# Minibinder variants against an Actinomycetes site-specific integrase-resolvase

The target was a site-specific integrase-resolvase from Actinomycetes.

Target sequence: MNLKEWAASQGVAYITARRQYAAGTLPVPTYRLGRLIMVGEPLAPARPDAGQVVVYARVSSAEQKSDLDRQVARVTTWATRQRLPVDRIVTEVGSALDGHRKKLLALLRDPAVSTIVG

Starting binder sequence: SPEAELMRQLAAFLRELERRIRELLRQLRGPEPRRARLRQNVGDYIFDGTIVVVREDGRPRVVFAFRRRRAPQ

Predicted starting complex, target first:
């Protein structure tokens, strides 16, 4: 749920929850998804091993390059805030259908990679 | 061959990932995010993680994060 929905569920005004978020006194874990403030556990827990963390992003065609750059920035910022230091950024242009995600498949096979964020 | 079987299992994992994303996108109504856990054995490994979909500026956004670890013998 986002912070506004969480505040409503707690019977707290959104401005109160927002102030607590800004002050670092909010009693629940939070993370950002784009410009939204989300309430809940991080998508990936703290790293238990030393493998690489890789950001992966994909667009359907090269004409969407600016969208790809924005996606990479958003996901990388999110990963950093989750205390996942990003080792590599891998991007791919192509359909999401079978055989068009060759770089993602390569990451899934790579023994040096422990975490993929996309 | 063992490598061909691994590639088939990886492709199946990617299809399941995309299936879960499509389901979450269909469930996405307002600003409330939708989440799914996905844990699957692929070869000697376990892929374990979370998918989140949320509406941002009227657009659906997807984030996923997976860890890969060796399965117990």
């Amino acid at each position: 749920m986002n912070l506004k929905e969480w505040a409503a569920s707690q019977g707290v005004a959104y401005i109160t929850a927002r102030r607590q978020y800004a002050a670092g006194t909010l009693p629940v874990p939070t993370y950002r998804l784009g410009r939204l403030i989300m309430v809940g556990e991080p998508l990936a827990p703290a790293r238990p091993d030393a493998g690489q963390v890789v950001v992966y992003a994909r667009v359907s065609s090269a004409e969407q390059k600016s969208d790809l750059d924005r996606q990479v920035a958003r996901v990388t910022t999110w990963a950093t805030r989750q205390r996942l230091p990003v080792d590599r950024i891998v991007t791919e242009v192509g359909s999401a259908l079978d055989g068009h995600r060759k770089k993602l498949l390569a990451l899934l096979r790579d023994p040096a990679v422990s975490t993929i964020v996309g | 061959s063992p490598e061909a079987e691994l590639m088939r299992q990886l492709a199946a994992f990617l299809r399941e990932l995309e299936r879960r994303i499509r389901e979450l996108l269909r469930q996405l109504r307002g600003p409330e995010p939708r989440r799914a856990r996905l844990r699957q054995n692929v070869g000697d490994y376990i892929f374990d993680g979370t998918i989140v979909v949320v509406r941002e500026d009227g657009r659906p956004r997807v984030v996923f994060a997976f860890r890969r670890r060796r399965a117990p013998q």

All structures and shifts in binding described here were predicted by computation, not observed in experiments.

## The strand pairing and the helix face

Trial 1 made the change F64W in the binder's third strand, where Phe64 lay against target Gly118 and shared a backbone hydrogen bond with it. The predicted result was a large gain in binding over the starting design. Trp64 kept those interactions and also reached target Tyr56, Ile116 and Val117. The binder shifted, bringing its Met7 onto target Leu105 and its Ala65 onto target Val117. The larger ring probably buried more nonpolar surface beside the paired strands. This variant became the incumbent, the best design so far and the base for further changes.

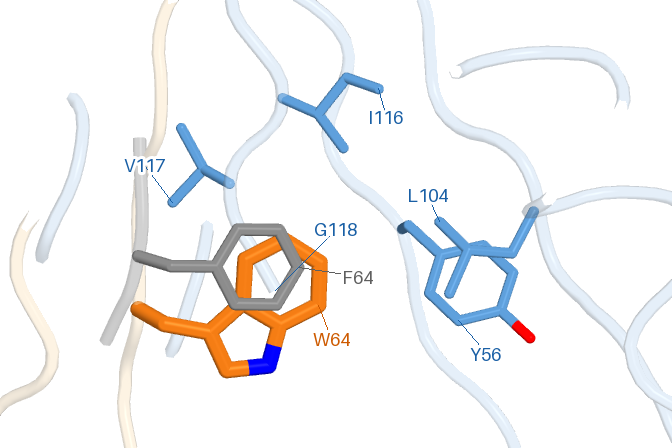
F64W beside target Tyr56, Ile116, Val117 and Gly118, with the old side chain in gray, the new one in orange and target residues in blue. These views use one predicted model apiece and draw its polar contacts as dashes; the text counts only contacts that most of the models share.

Trial 2 introduced L14Y in the binder's helix, where Leu14 nestled among target Leu104, Leu105 and Leu108. The binder carrying it was predicted to underperform the incumbent by a wide margin. Tyr14 touched target Arg101 and Leu104 and hydrogen-bonded to the arginine, but left the other leucines. That nonpolar patch seemed a poor match for a long ring with a polar tip, and Leu14 stayed.

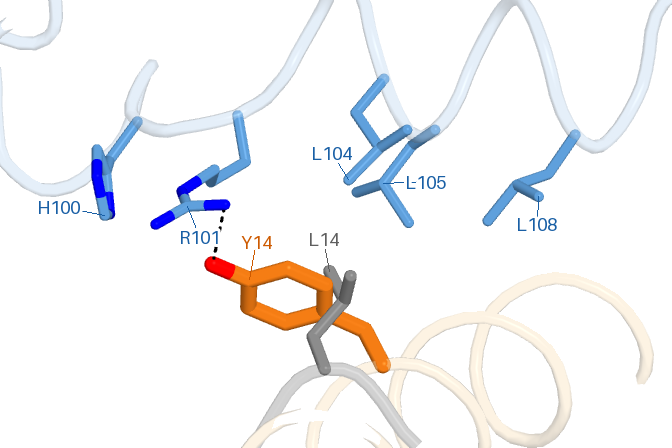
L14Y with target Arg101, Leu104, Leu105 and Leu108.

## Across the binder's sheet

Trial 3 placed R35I in the binder's first strand, where Arg35 had no stable partner on the target. The modelled hold on the target was essentially unchanged. Ile35 only grazed target Tyr31 and Leu33, probably too lightly to matter, and binder Trp64 lost touch with target Tyr56. The change was not kept.

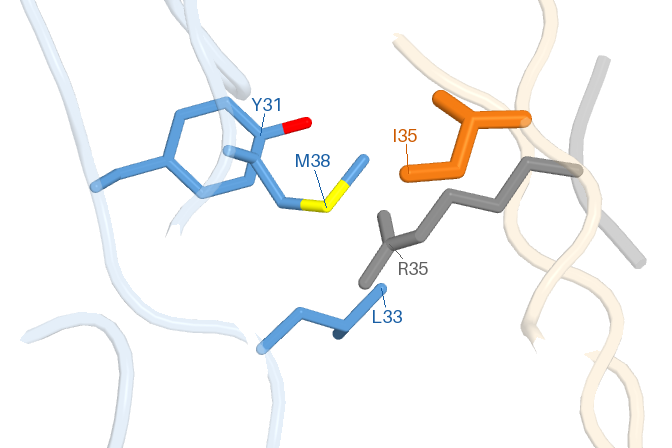
R35I with target Tyr31, Leu33 and Met38.

Trial 4 tested V63Y in the third strand, where binder Val63 rested on target Trp78. The variant showed better predicted binding and became the incumbent. Tyr63 extended along a target helix, covering Arg74 and Val75 as well as Trp78. Binder Val52 also met target Trp78, while binder Ala65 left target Val117. The ring likely filled space that valine was too short to reach.

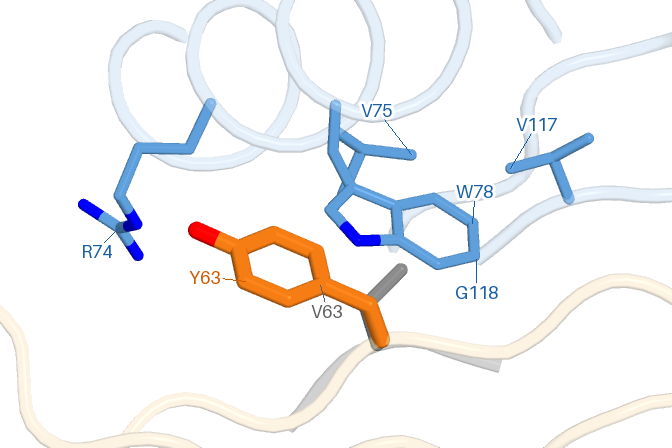
V63Y with target Arg74, Val75 and Trp78.

Trial 5 made T50I in the second strand, where binder Thr50 lacked a consistent target contact. The computed effect on binding was negligible, so threonine stayed. Ile50 reached target Trp78, while binder Trp64 came away from target Tyr56. With that helix already covered by the sheet, more nonpolar contact may have had little to add.

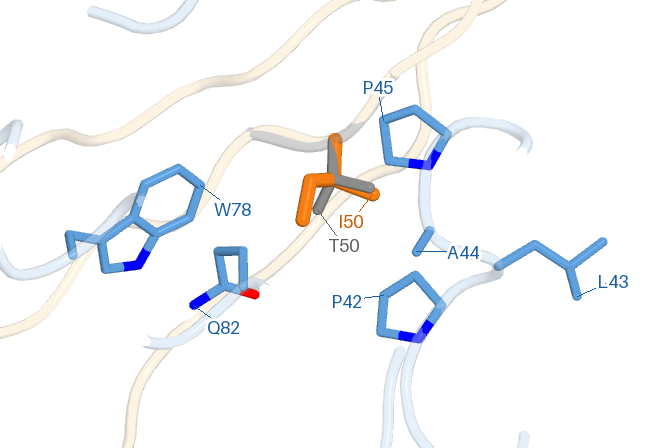
T50I near target Leu43, Trp78 and Gln82, with the old binder superimposed on the new pose.

Trial 6 tried F47Y in the same strand, where binder Phe47 leaned on target Leu108. The predicted result was parity with the incumbent. Tyr47 kept that contact and hydrogen-bonded to the leucine's backbone. The new bond may only have repaid the cost of taking the hydroxyl out of water, and Phe47 was retained.

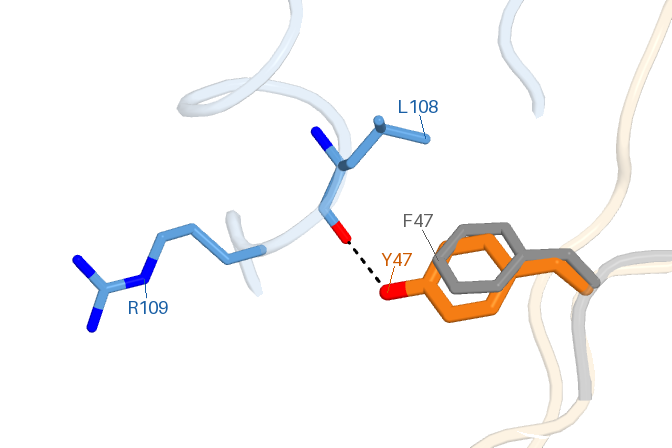
F47Y with target Leu108 and Arg109.

Trial 7 introduced R67N in the third strand, where binder Arg67 touched target Ala46. This binder was expected to roughly match the incumbent and was set aside. Asn67 merely brushed target Pro45, Ala46, Ser114 and Thr115. Elsewhere, binder Gln27 gained hydrogen bonds to target Tyr21 and Arg32, and binder Glu32 met target Gly24. These additions either counted for little or offset the loss of the arginine.

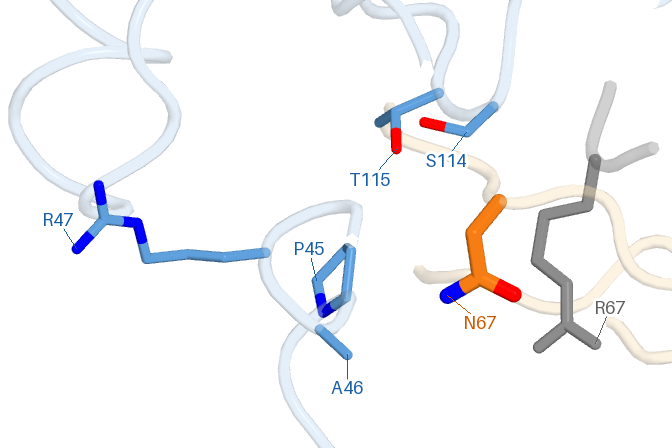
R67N with target Pro45, Ala46, Ser114 and Thr115.

## Along the binder's helix

Trial 8 made M7S, replacing a binder methionine that lay across target Leu105 and Arg109. The predicted grip on the target stayed about the same. Ser7 gave up that packing but hydrogen-bonded to target Arg109, plausibly an even trade. Met7 remained.

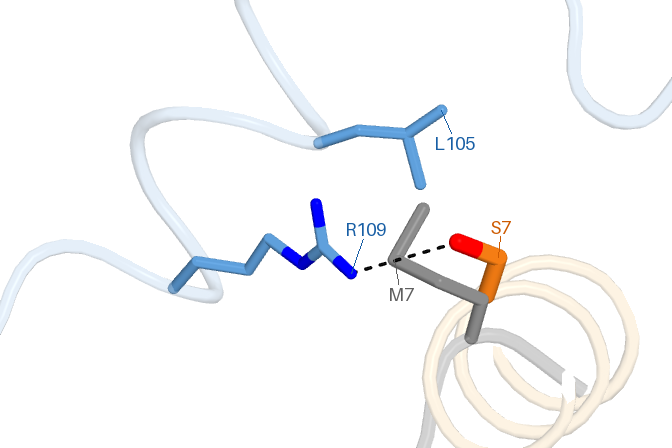
M7S with target Leu105 and Arg109.

Trial 9 tested R15Q, where binder Arg15 formed a salt bridge with target Asp98. The variant showed much the same computed binding and was not adopted. Gln15 found no lasting partner, which suggested that the bridge was worth little, as is common for charge pairs open to water.

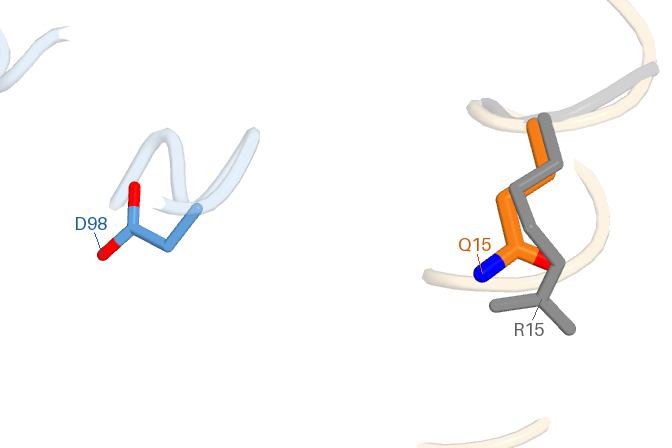
R15Q with target Asp98.

## The third strand and its surroundings

Trial 10 introduced R61Y, where binder Arg61 lay against target Arg74 despite their shared positive charge. No appreciable effect on binding was predicted. Tyr61 kept the contact without the charge, so the repulsion had probably been mild. Arg61 stayed.

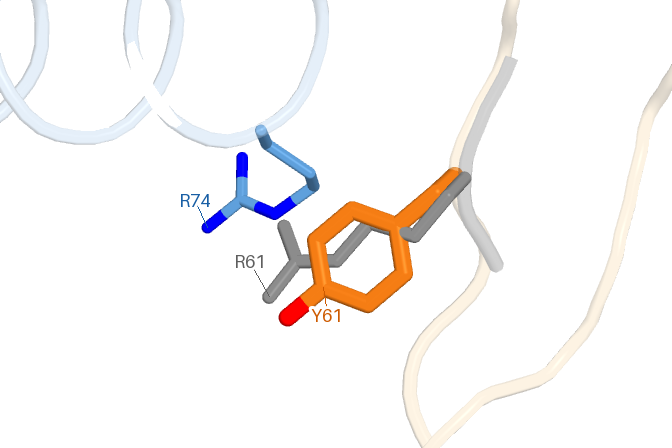
R61Y with target Arg74.

Trial 11 combined E3P in the helix with R68Y in the third strand. Binder Glu3 formed a salt bridge with target Arg109. Binder Arg68 hydrogen-bonded to the backbone of target Leu108, Asp110, Pro111 and Val113, and its own backbone paired with target Ser114. The predicted result was a loss relative to the incumbent, and both changes were dropped.

Pro3 scarcely reached target Arg109. Tyr68 kept the backbone pairing and lay against target Leu108, Val113, Ser114 and Ile116, but exchanged the arginine's network for a bond to the backbone of target Leu107. In the helix, binder Leu6 gained target Leu105, while binder Met7 lost target Arg109 and binder Leu14 lost target Leu105 and Leu108. Arginine suits the free carbonyls at the end of a target helix, so its removal was a plausible cause, but neither change was tested alone.

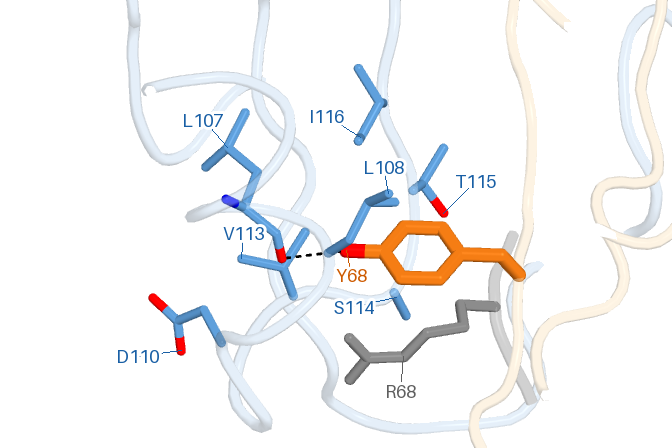
R68Y with target Leu107, Leu108, Asp110, Val113, Ser114 and Ile116.

Trial 12 made F66Y, where binder Phe66 shared a backbone hydrogen bond with target Ile116. The binder carrying it fell short of the incumbent in predicted binding and was discarded. Tyr66 kept the same bond, so the contacts did not explain the loss. One possibility was that the added hydroxyl sat in nonpolar surroundings without a partner.

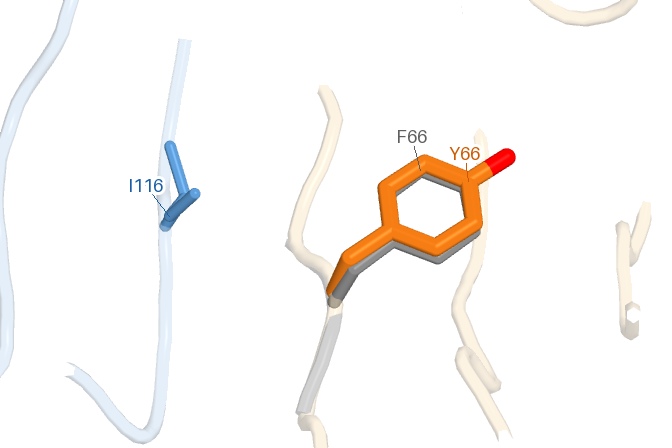
F66Y with target Ile116.

Trial 13 tried A65P, where binder Ala65 touched target Trp78. The modelled hold on the target loosened greatly, and alanine stayed. Pro65 contacted target Trp78 and Val117, and binder Leu10 gained target Leu105, but binder Trp64 lost target Val117 and binder Met7 lost target Arg109. Proline restricts the backbone and lacks an amide hydrogen, so it probably strained the strand between binder residues 64 and 66, both of which paired with the target.

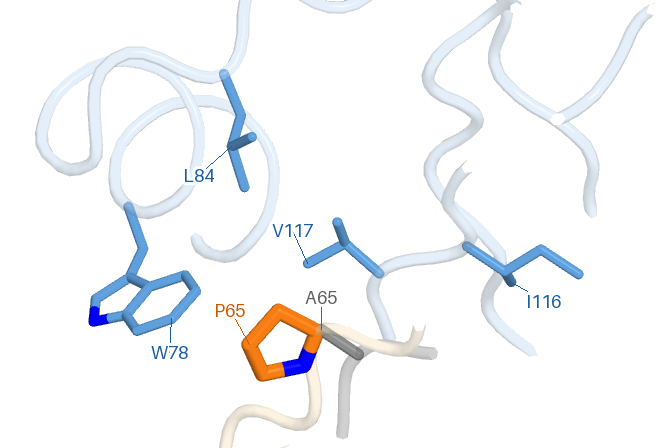
A65P with target Trp78, Leu84, Ile116 and Val117.

Trial 14 tested R61W, again replacing the binder arginine beside target Arg74. The variant showed essentially unchanged predicted binding and was not kept. Trp61 lay against target Arg70 and Arg74, and binder Glu56 and Asp57 formed salt bridges with the latter, while binder Arg59 came near the like charge of target Arg70. Together with R61Y, this suggested a tolerant position where an aromatic ring offered no net advantage.

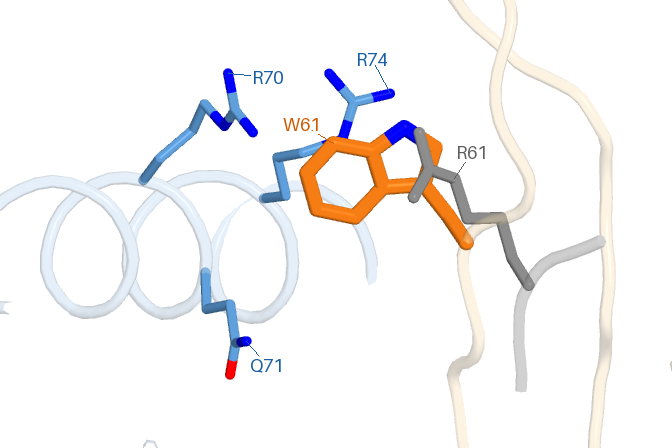
R61W with target Arg70, Gln71 and Arg74.

## The other strands and the helix edge

Trial 15 paired R35W with V52F. Binder Arg35 had no settled target contact, and binder Val52 touched target Trp78. The pair was computed to be about neutral and was not carried forward. Trp35 found no regular partner, Phe52 stayed on target Trp78, and binder Trp64 lost target Tyr56. The extra bulk apparently reached nothing new, though opposing effects could not be excluded.

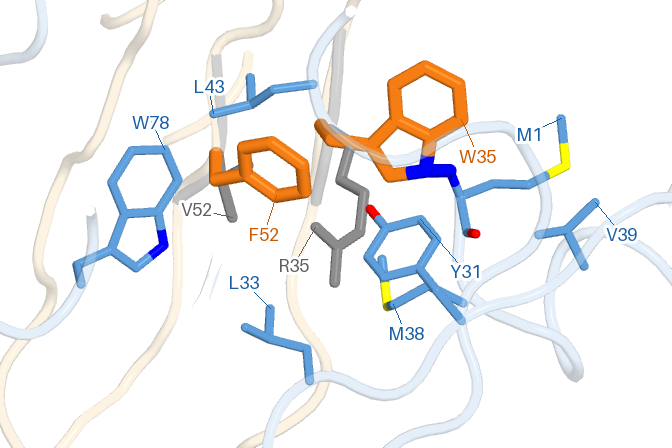
R35W and V52F with target Tyr31, Leu33, Leu43 and Trp78, the old binder overlaid on the new pose.

Trial 16 combined A11R in the helix with N41R in the first strand. Binder Ala11 only skimmed target Asp98, and binder Asn41 had no persistent target contact. The predicted result was a gain, making this variant the incumbent. Arg11 lay against target Asp98, while Arg41 remained without a steady partner. A longer, positive side chain near the aspartate may have helped, but the credit could not be assigned to either change.

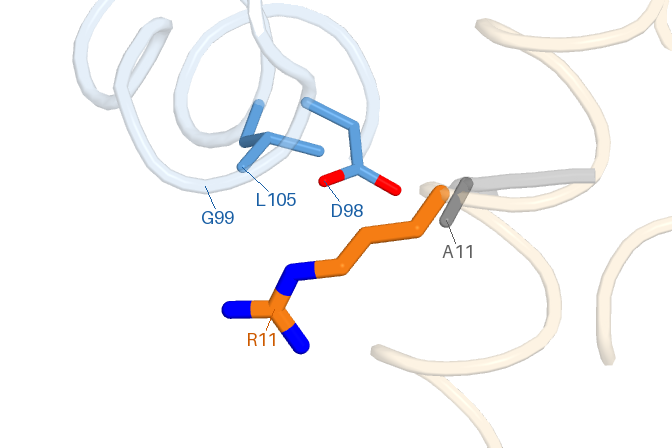
A11R with target Asp98, Gly99 and Leu105.

Trial 17 made R11Y, replacing the binder arginine that now rested on target Asp98. This binder roughly matched the incumbent in predicted binding, so Arg11 stayed. Tyr11 contacted target Leu105 instead, and binder Met7 lost that leucine. The preceding gain therefore seemed not to require a positive charge at position 11: either large side chain might serve, or N41R might have contributed.

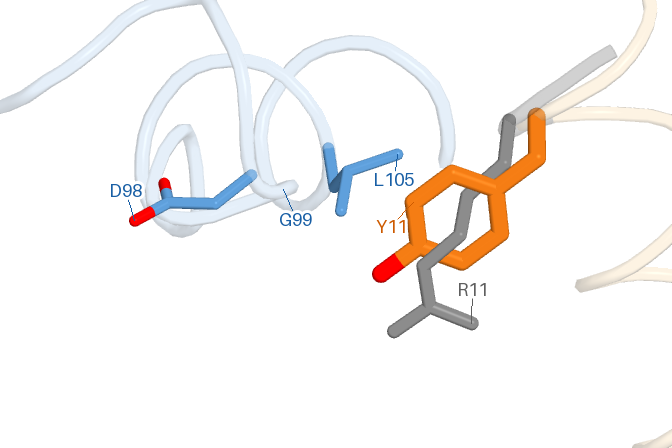
R11Y with target Asp98, Gly99 and Leu105.

## The whole interface

The best design came from trial 16 and carried A11R, N41R, V63Y and F64W. Its predicted binding was far better than that of the start, and its interface was modelled with confidence.

Final binder sequence: SPEAELMRQLRAFLRELERRIRELLRQLRGPEPRRARLRQRVGDYIFDGTIVVVREDGRPRVYWAFRRRRAPQ

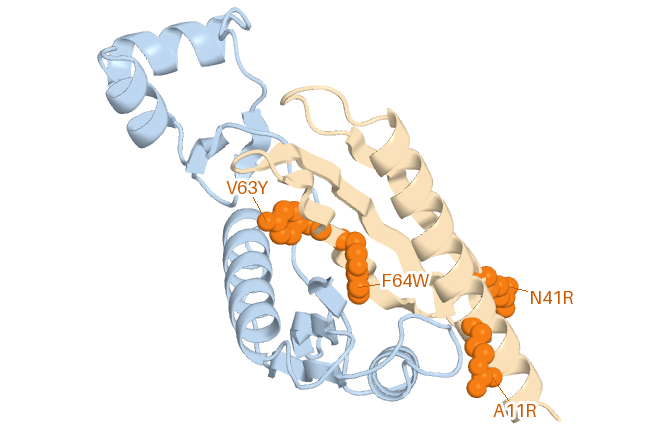
The final complex, with the target in pale blue, the binder in pale orange and side chains that differ from the start as orange spheres.

The predictions favored a binder whose third strand paired, through the backbone of positions 64, 66 and 68, with target Gly118, Ile116 and Ser114. The clearest gains came from large aromatics on that strand: Trp64 over target Ile116 to Gly118, and Tyr63 against target Arg74, Val75 and Trp78. On the helix side, nonpolar binder residues Leu10, Phe13 and Leu14, joined by Phe47, covered the target's leucine patch around Leu108, flanked by salt bridges from binder Glu3 and Glu18 to target Arg109 and Arg101. Binder Arg11 and Arg41 were favored as a pair, although tyrosine served about as well at 11.

The predictions argued against tyrosine in place of binder Leu14 or Phe66, against proline at 65, and against E3P and R68Y together. Binder positions 7, 15, 35, 47, 50, 52, 61 and 67 tolerated the changes tried, but even added contacts there brought no clear gain in predicted binding.